The target is an autophagy-related protein of the ATG8 family, and the binder is a nanobody of 124 residues.

Target sequence: MAKSSFKMEHPLERRQAEAARIREKYPDRIPVIVERAEKSDVPEIDKKKYLVPADLTVGQFVYVVRKRIKLSPEKAIFIFVKNMLPPTAAIMSGVYEEYKDEDGFLYMSYSGENTFGMMI

Starting nanobody sequence: QVQLQESGGGLVQTGGSLRLSCKASGRTFSKTDFAWSRQAPGKQREFVASIDHDGGRTYYSGSVKGRFTVSRDNAKETVYLQMNDLKPEDSAVYYCAALVWGDYGGYDPLTIYWGRGTQVTVSS

The predicted pose of the binder on its target:
Amino acid sequence: MAKSSFKMEHPLERRQAEAARIREKYPDRIPVIVERAEKSDVPEIDKKKYLVPADLTVGQFVYVVRKRIKLSPEKAIFIFVKNMLPPTAAIMSGVYEEYKDEDGFLYMSYSGENTFGMMI
Amino acid sequence: QVQLQESGGGLVQTGGSLRLSCKASGRTFSKTDFAWSRQAPGKQREFVASIDHDGGRTYYSGSVKGRFTVSRDNAKETVYLQMNDLKPEDSAVYYCAALVWGDYGGYDPLTIYWGRGTQVTVSS
Repeated sequence: MAKSSFKMEHPLERRQAEAARIREKYPDRIPVIVERAEKSDVPEIDKKKYLVPADLTVGQFVYVVRKRIKLSPEKAIFIFVKNMLPPTAAIMSGVYEEYKDEDGFLYMSYSGENTFGMMI
Repeated sequence: QVQLQESGGGLVQTGGSLRLSCKASGRTFSKTDFAWSRQAPGKQREFVASIDHDGGRTYYSGSVKGRFTVSRDNAKETVYLQMNDLKPEDSAVYYCAALVWGDYGGYDPLTIYWGRGTQVTVSS
């Protein structure tokens, strides 16, 4: 997450103001920034800013991301938050409360490679 | 904005097959993405399969890949889930979902419209 292009392109005050505005408009959604991890061979996502239902599971969100990048069905994808692979059964609102950034966004990265050995 | 009605659930023995249907109305079917999810008692809802409108690409959870097939019929405005080689762990209420993307301030808000669900029970 230290290399988020969204964070690098926008000062903290602007990100905080944007997250607050979005949360006021969509209080039942989770504001998520989705970016491709470095060194990944999967397609780059065309949009990185998402508002997802709070009760969506991580596993359901993984398949949303697969559809957005049009990933071939046989290819693997892994979604990380703060370099950790959240459980697929976890609820996005719970992930948000635990891992949200100080700016009010949840930052997630995706990769075609499982860095699981680095996290176990 | 979207109404979904599932049918085709029931009781089936291990190794059997069922075909679920999801009739959709209230939105242009041919431009709508659909998914199947399921929820067993005491468990969180989990993704099963999806089919997009653009090219009809399909996606499956690992637990059902190779056994389940999702399809769509735009003329009948119906999504199907063919379930083969059913196992007791496939027992759940199966929900059809329509995935609708909005546009707000450079964001893509996702709204999911859920059907009422249809019960599938696989006996051992």

The site spans a target strand around Lys49, Tyr50 and Leu51, a helix bearing Glu18 and Ile22, and another helix running through Tyr63 and Lys67. Numbering is sequential along each chain and follows no antibody scheme. Nothing here has been assayed: the structures and all effects on binding are a model's predictions.

Each trial changes the working design, the best nanobody so far, and is compared with it. The starting sequence has no reliable placement on the target.

Q: What does Y107F do in CDR3?

A: Computed binding goes up sharply, and this becomes the working design. The nanobody now has a credible pose, with its Phe107 nestled among the target's Glu18, Ile22, Lys49, Leu51 and Phe105. A nonpolar ring plausibly suits this largely greasy pocket. With no earlier pose to compare, however, the contacts cannot show why removing one hydroxyl matters so much.

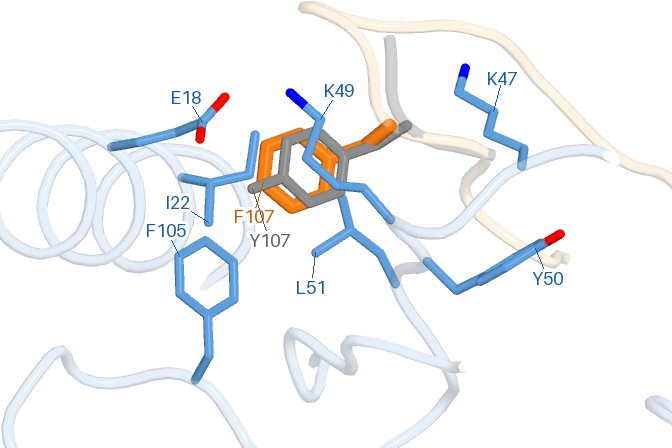
Y107F near target Ile22, Leu51 and Phe105, with the old side chain gray, the new one orange and target residues blue. Each close-up shows one of several predicted models, with close polar atoms joined by dashes; some don't hold up in repeat predictions, and the text doesn't count them.

Q: How does W101F/P109L/I112V, all in CDR3, fare?

A: It is predicted to strengthen binding, and all three changes are kept. Phe101 retains tryptophan's contact with target Val64 and trades Tyr50 for Lys67. Proline at 109 touched only target Leu51, whereas leucine also reaches Tyr26 and Arg29. Val112 remains at the fringe. Broader nonpolar packing may outweigh the loss of a hydrogen bond and a salt bridge to target Lys47, though no one change can take the credit.

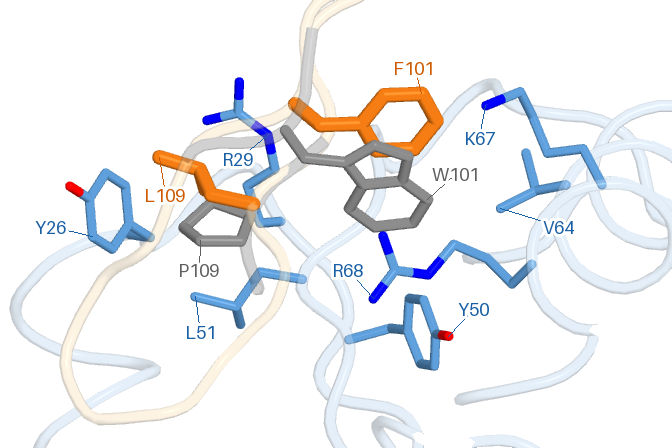
W101F and P109L with target Tyr26, Arg29, Leu51, Val64 and Lys67.

Q: What comes of T28P in CDR1?

A: Computed binding holds about level, and the change is not kept. Neither threonine nor proline maintains contact with the target, so the position probably has little influence on the interface.

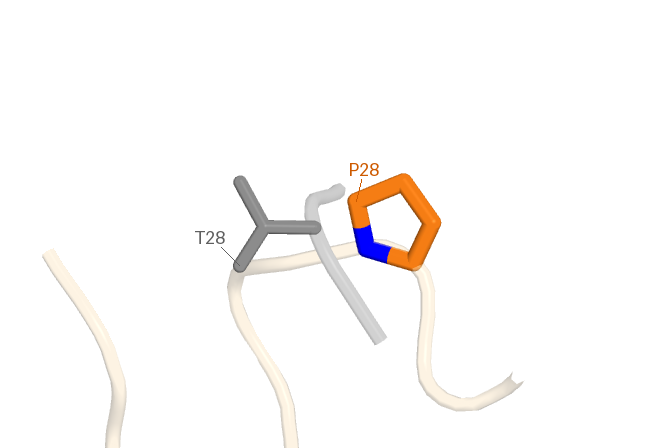
T28P, with no target residue near enough to draw.

Q: And T28P/T32I/G102S?

A: It ranks about the same, leaving the working design in place. The two CDR1 positions and position 102 in CDR3 lack a lasting target contact before and after, so even the more hydrophobic isoleucine gains no partner.

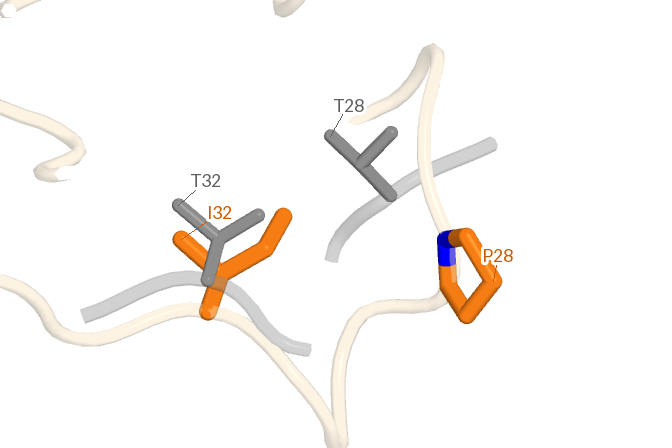
T28P and T32I, with no target residue within drawing range.

Q: What is the effect of D33E/G106N/D108Y?

A: The set is computed to be unfavorable and is dropped. Glu33 in CDR1 preserves the salt bridge to target Lys67, and Asn106 in CDR3 rests against Lys49, which glycine only grazed. Tyr108 keeps the backbone hydrogen bonds to target Lys49 and Leu51 but replaces aspartate's salt bridge to Arg68 with packing and a hydrogen bond. Losing that charge pair or glycine's flexibility could contribute, but the effects are not separated.

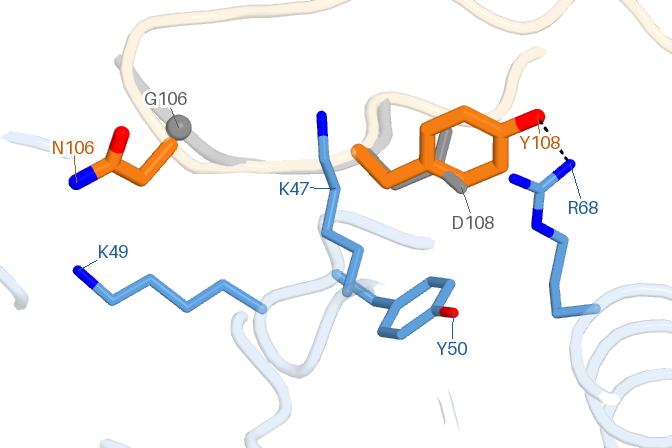
D108Y and G106N beside target Lys47, Lys49, Tyr50 and Arg68.

Q: Where does R57G/Y104F/T111N land?

A: It ranks lower and is set aside. Glycine at 57 in CDR2 gives up arginine's packing against target Lys70, and binder Tyr59 loses touch with Lys67. In CDR3, Phe104 still lies against target Ile22, Lys25 and Tyr26, while Asn111 still hydrogen-bonds to Arg29. The thinner CDR2 contact is the most visible possible cause.

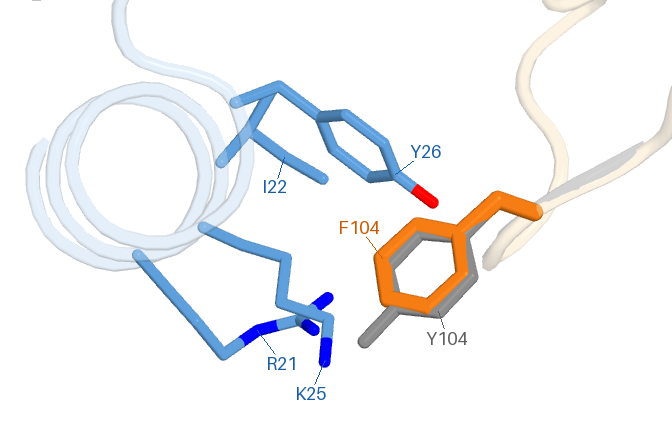
Y104F alongside target Ile22, Lys25 and Tyr26.

Q: What happens with D52A/F101W/L109P?

A: Computed binding goes down, so the working design stands. Ala52 in CDR2 only brushes target Lys67, as aspartate did. The other two changes restore starting residues: Trp101 exchanges target Lys67 for Tyr50, and Pro109 loses Arg29. This agrees with the earlier gain and suggests that Phe101, Leu109 or both are useful.

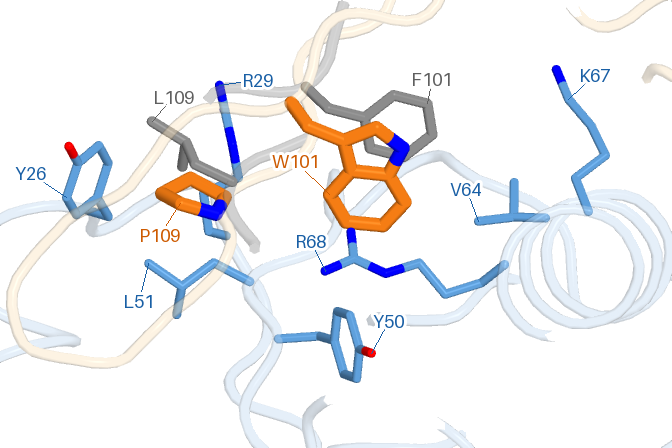
L109P and F101W with target Tyr26, Arg29, Tyr50, Val64 and Lys67.

Q: How is D33E/D52V/L109E judged?

A: It is predicted to weaken binding greatly and is discarded. Glu33 adds a hydrogen bond to target Tyr63, which Val52 scarcely touches. Glu109 forms a salt bridge with target Arg29 but loses leucine's packing on Tyr26 and Arg29. Binder Leu110 also loses its backbone hydrogen bond to Arg29. A charge pair may be poor compensation for nonpolar contact here, although the other changes could share the blame.

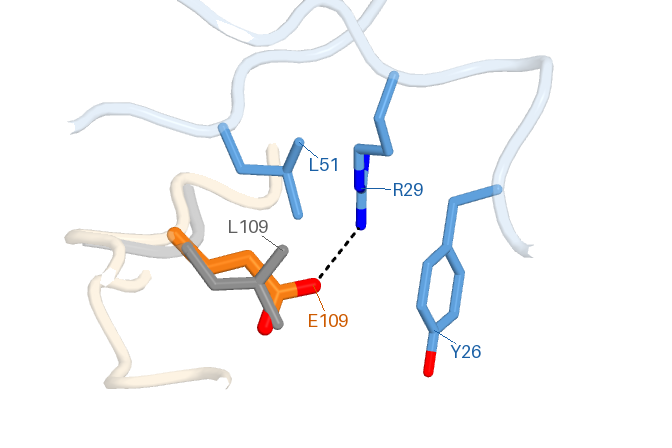
L109E among target Tyr26, Arg29 and Leu51.

Q: What about R57L alone?

A: Computed binding hardly moves, and arginine stays. Leucine touches target Pro73 in place of Lys70, apparently swapping one edge contact for another of similar worth. Removing the positive charge brings no clear benefit in this form.

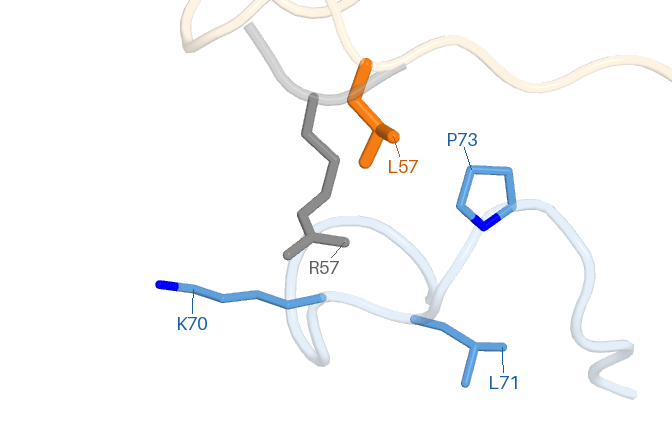
R57L near target Lys70, Leu71 and Pro73.

Q: What follows from Y59F/F107Y/L109M?

A: The variant ranks roughly level and is not adopted. Phe59 in CDR2 keeps target Arg66 and shifts from Lys67 to Tyr63, while Met109 retains all of leucine's partners. Tyr107 occupies the same pocket as phenylalanine and adds a hydrogen bond to target Glu18. The pocket can therefore accept tyrosine in this setting, so the first trial's gain cannot simply be read as a ban on the hydroxyl.

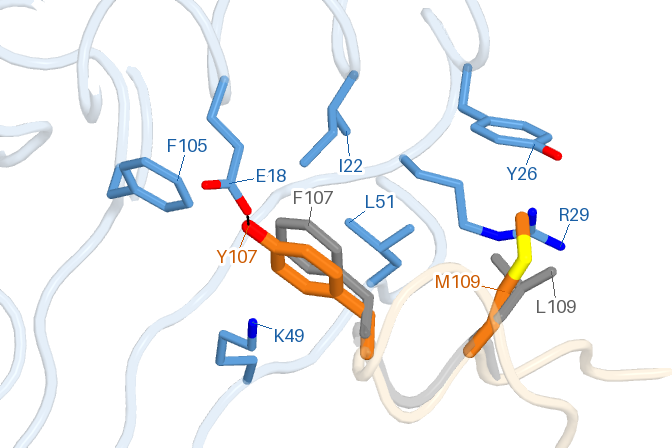
F107Y and L109M with target Glu18, Ile22, Tyr26, Arg29, Leu51 and Phe105.

Q: How does F34L/L99F/D108Y compare?

A: It is computed to be about neutral, and none of it is kept. Leu34 in CDR1 just reaches target Tyr63, and Phe99 in CDR3 adds Val64 to leucine's contact with Tyr63. Tyr108 again gives up the salt bridge, now hydrogen-bonding to target Asp46 and Arg68 with its backbone pairing intact. Aspartate thus seems replaceable, at least with these companions.

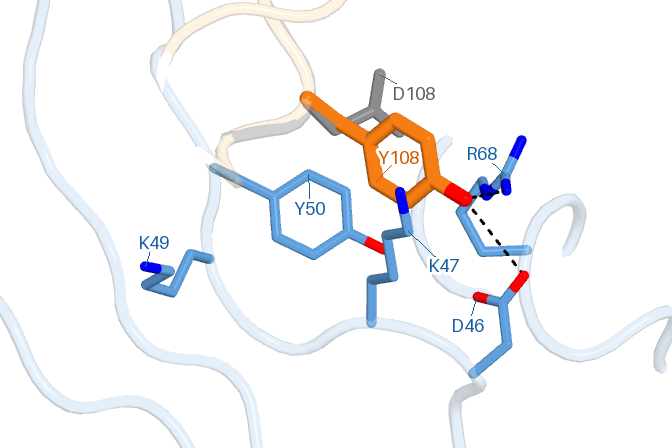
D108Y with target Asp46, Lys47, Tyr50 and Arg68.

Q: What does Y104H do in CDR3?

A: Predicted binding is essentially unchanged, and tyrosine remains. The smaller histidine ring loses target Ile22 and Lys25 but stays against Tyr26 and gains a hydrogen bond to it. That bond may offset the reduced packing.

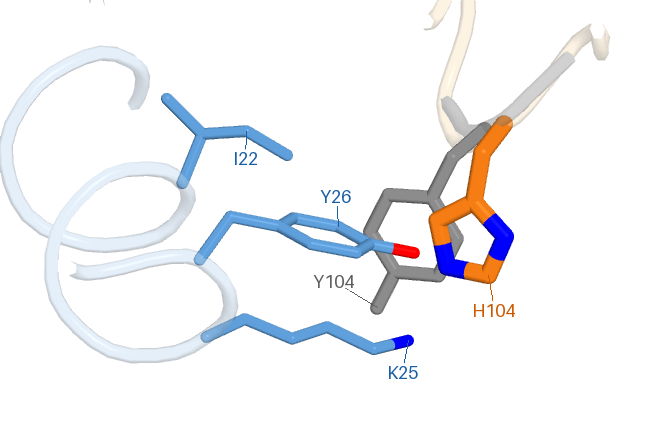
Y104H next to target Ile22, Lys25 and Tyr26.

Q: What is the result of D52S/H53S/R57I in CDR2?

A: It ranks far higher and becomes the working design. Where Asp52 only skimmed target Lys67, Ser52 makes a backbone hydrogen bond to Tyr63. Ile57 packs against both Lys67 and Lys70 of the target, where arginine met only Lys70. Position 53 has no persistent contact either way.

Binder Asp33 also gains packing and a hydrogen bond with target Tyr63. Smaller CDR2 side chains may let the nanobody settle more closely on this helix, but the gain belongs to the three changes together.

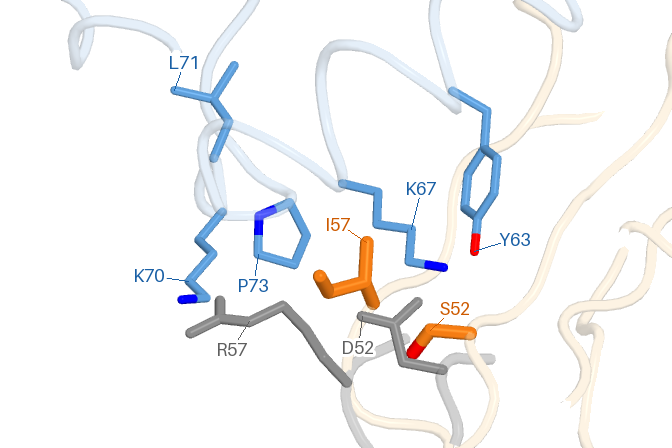
R57I and D52S with target Tyr63, Lys67, Lys70 and Pro73.

Q: How does S50V/F107S/L109Y turn out?

A: Computed binding goes down steeply, and the set is rejected. Ser107 keeps only target Lys49 and Leu51, losing the ring's contacts with Glu18, Ile22, Tyr50 and Phe105. Val50 in CDR2 forfeits serine's hydrogen bond to target Gln60, and binder residues 51 and 52 lose their bonds to Tyr63. Tyr109 retains leucine's partners and adds a hydrogen bond to target Arg29. The underfilled pocket and loosened CDR2 are the likeliest costs.

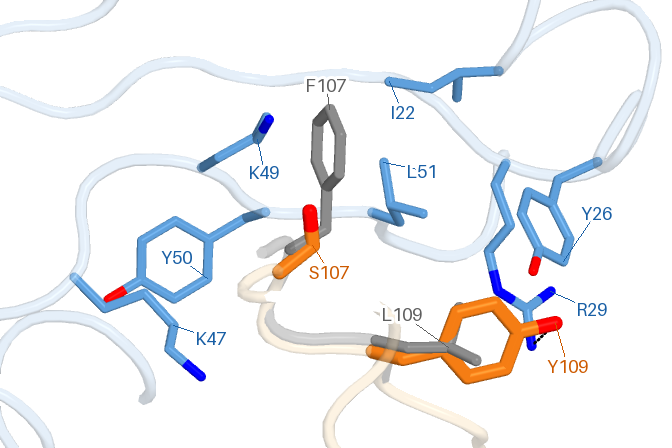
F107S and L109Y with target Ile22, Tyr26, Arg29, Lys49 and Leu51.

Q: What does I51V/G106D/L109E bring?

A: It is predicted to weaken binding and is not retained. Val51 in CDR2 lacks the backbone hydrogen bond that isoleucine made to target Tyr63. Asp106 forms a salt bridge with target Lys49 but sits near the similarly charged Glu18. Glu109 again trades packing on target Tyr26 and Arg29 for a salt bridge to Arg29. Two new charge pairs apparently fail to cover the repulsion and lost contacts.

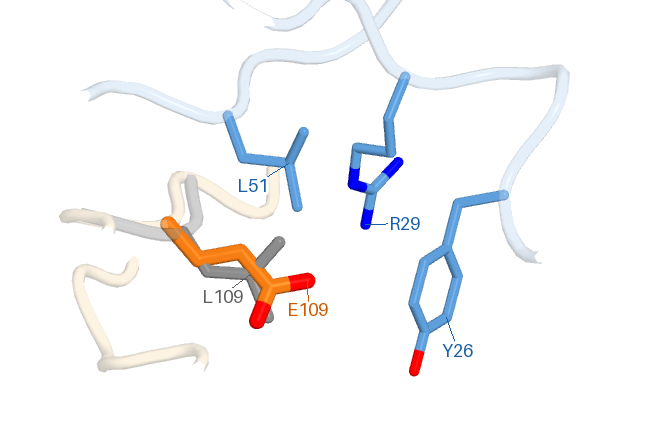
L109E beside target Tyr26, Arg29 and Leu51.

Q: What happens on making D33N/Y104L/F107D?

A: The variant is computed to be strongly unfavorable and is dropped. It cannot be placed reliably on the target, so its contacts are unknown. Asn33 lacks the charge that paired with target Lys67, and Leu104 removes the ring beside Ile22, Lys25 and Tyr26. Asp107 would put a negative charge in a mostly nonpolar pocket next to target Glu18, making it a strong suspect, though an unproven one.

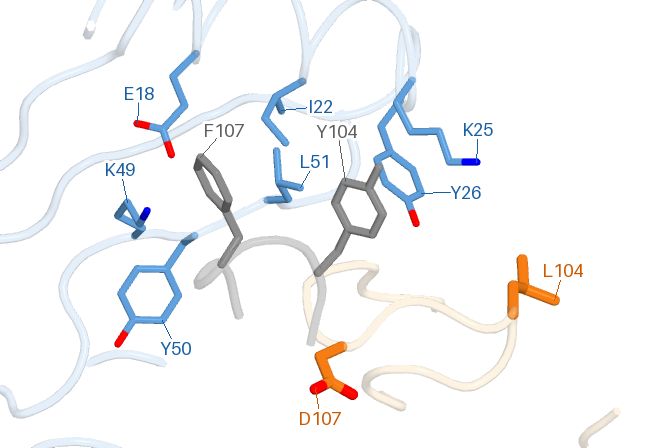
F107D and Y104L laid onto the earlier design's pose, near target Glu18, Ile22, Tyr26 and Leu51.

Q: And I51L/Y59L/G106D?

A: It ranks much lower, and the working design is unchanged. In CDR2, Leu51 loses the backbone hydrogen bond to target Tyr63, Leu59 keeps target Tyr63 and Arg66 but no longer reaches Val62, and Ser50 loses its bond to target Gln60. Asp106 again lies between the target's attractive Lys49 and repulsive Glu18. Both trials that combine it with a replacement of Ile51 fall short, so those two effects remain entangled.

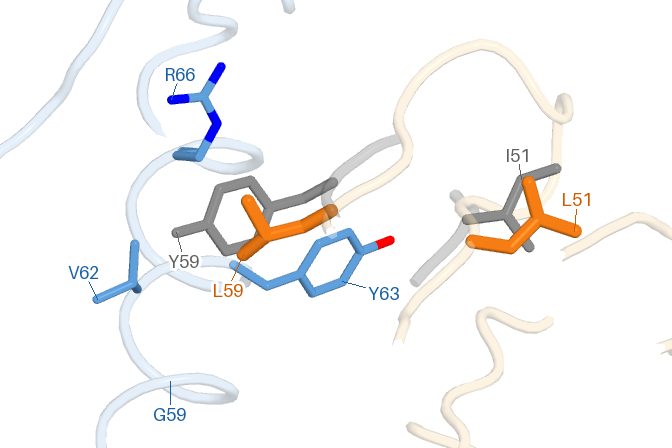
Y59L and I51L with target Gly59, Val62, Tyr63 and Arg66.

Q: Which design is best overall?

A: The one carrying D52S/H53S/R57I/W101F/Y107F/P109L/I112V. It ranks far higher than the start and has a confidently predicted interface.

Final nanobody sequence: QVQLQESGGGLVQTGGSLRLSCKASGRTFSKTDFAWSRQAPGKQREFVASISSDGGITYYSGSVKGRFTVSRDNAKETVYLQMNDLKPEDSAVYYCAALVFGDYGGFDLLTVYWGRGTQVTVSS

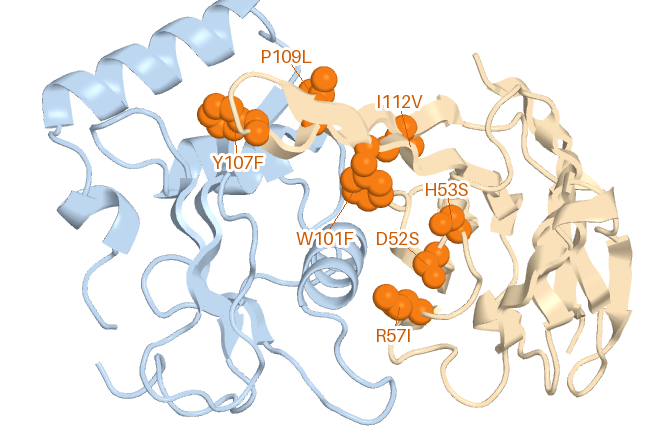
The whole final complex, with the target pale blue, the binder pale orange and side chains that differ from the start as orange spheres.

Q: What does this target want from a binder?

A: The predictions favor an aromatic ring at binder position 107, filling the pocket lined by target Ile22, Leu51 and Phe105. Beside it, the backbone of binder residues 108 and 110 pairs with the target strand at Lys49 and Leu51. Position 109 suits a sizeable nonpolar side chain such as leucine or methionine, and 104 accepts tyrosine or histidine against target Tyr26.

Along the target helix bearing Tyr63, the predictions favor Ser50, Ile51 and Ser52 for hydrogen bonding, with Ile57, Tyr59, Leu99 and Phe101 for packing. Binder Asp33, Asp103 and Asp108 meet target Lys67, Lys47 and Arg68 respectively, though Asp108 appears replaceable.

Judging from combined changes, it is best to avoid small or charged residues at 107, acids at 106 or 109, and substitutions that disturb CDR2's hydrogen bonds. An added salt bridge does not reliably improve predicted binding, and the changes tried away from the interface make little difference by themselves.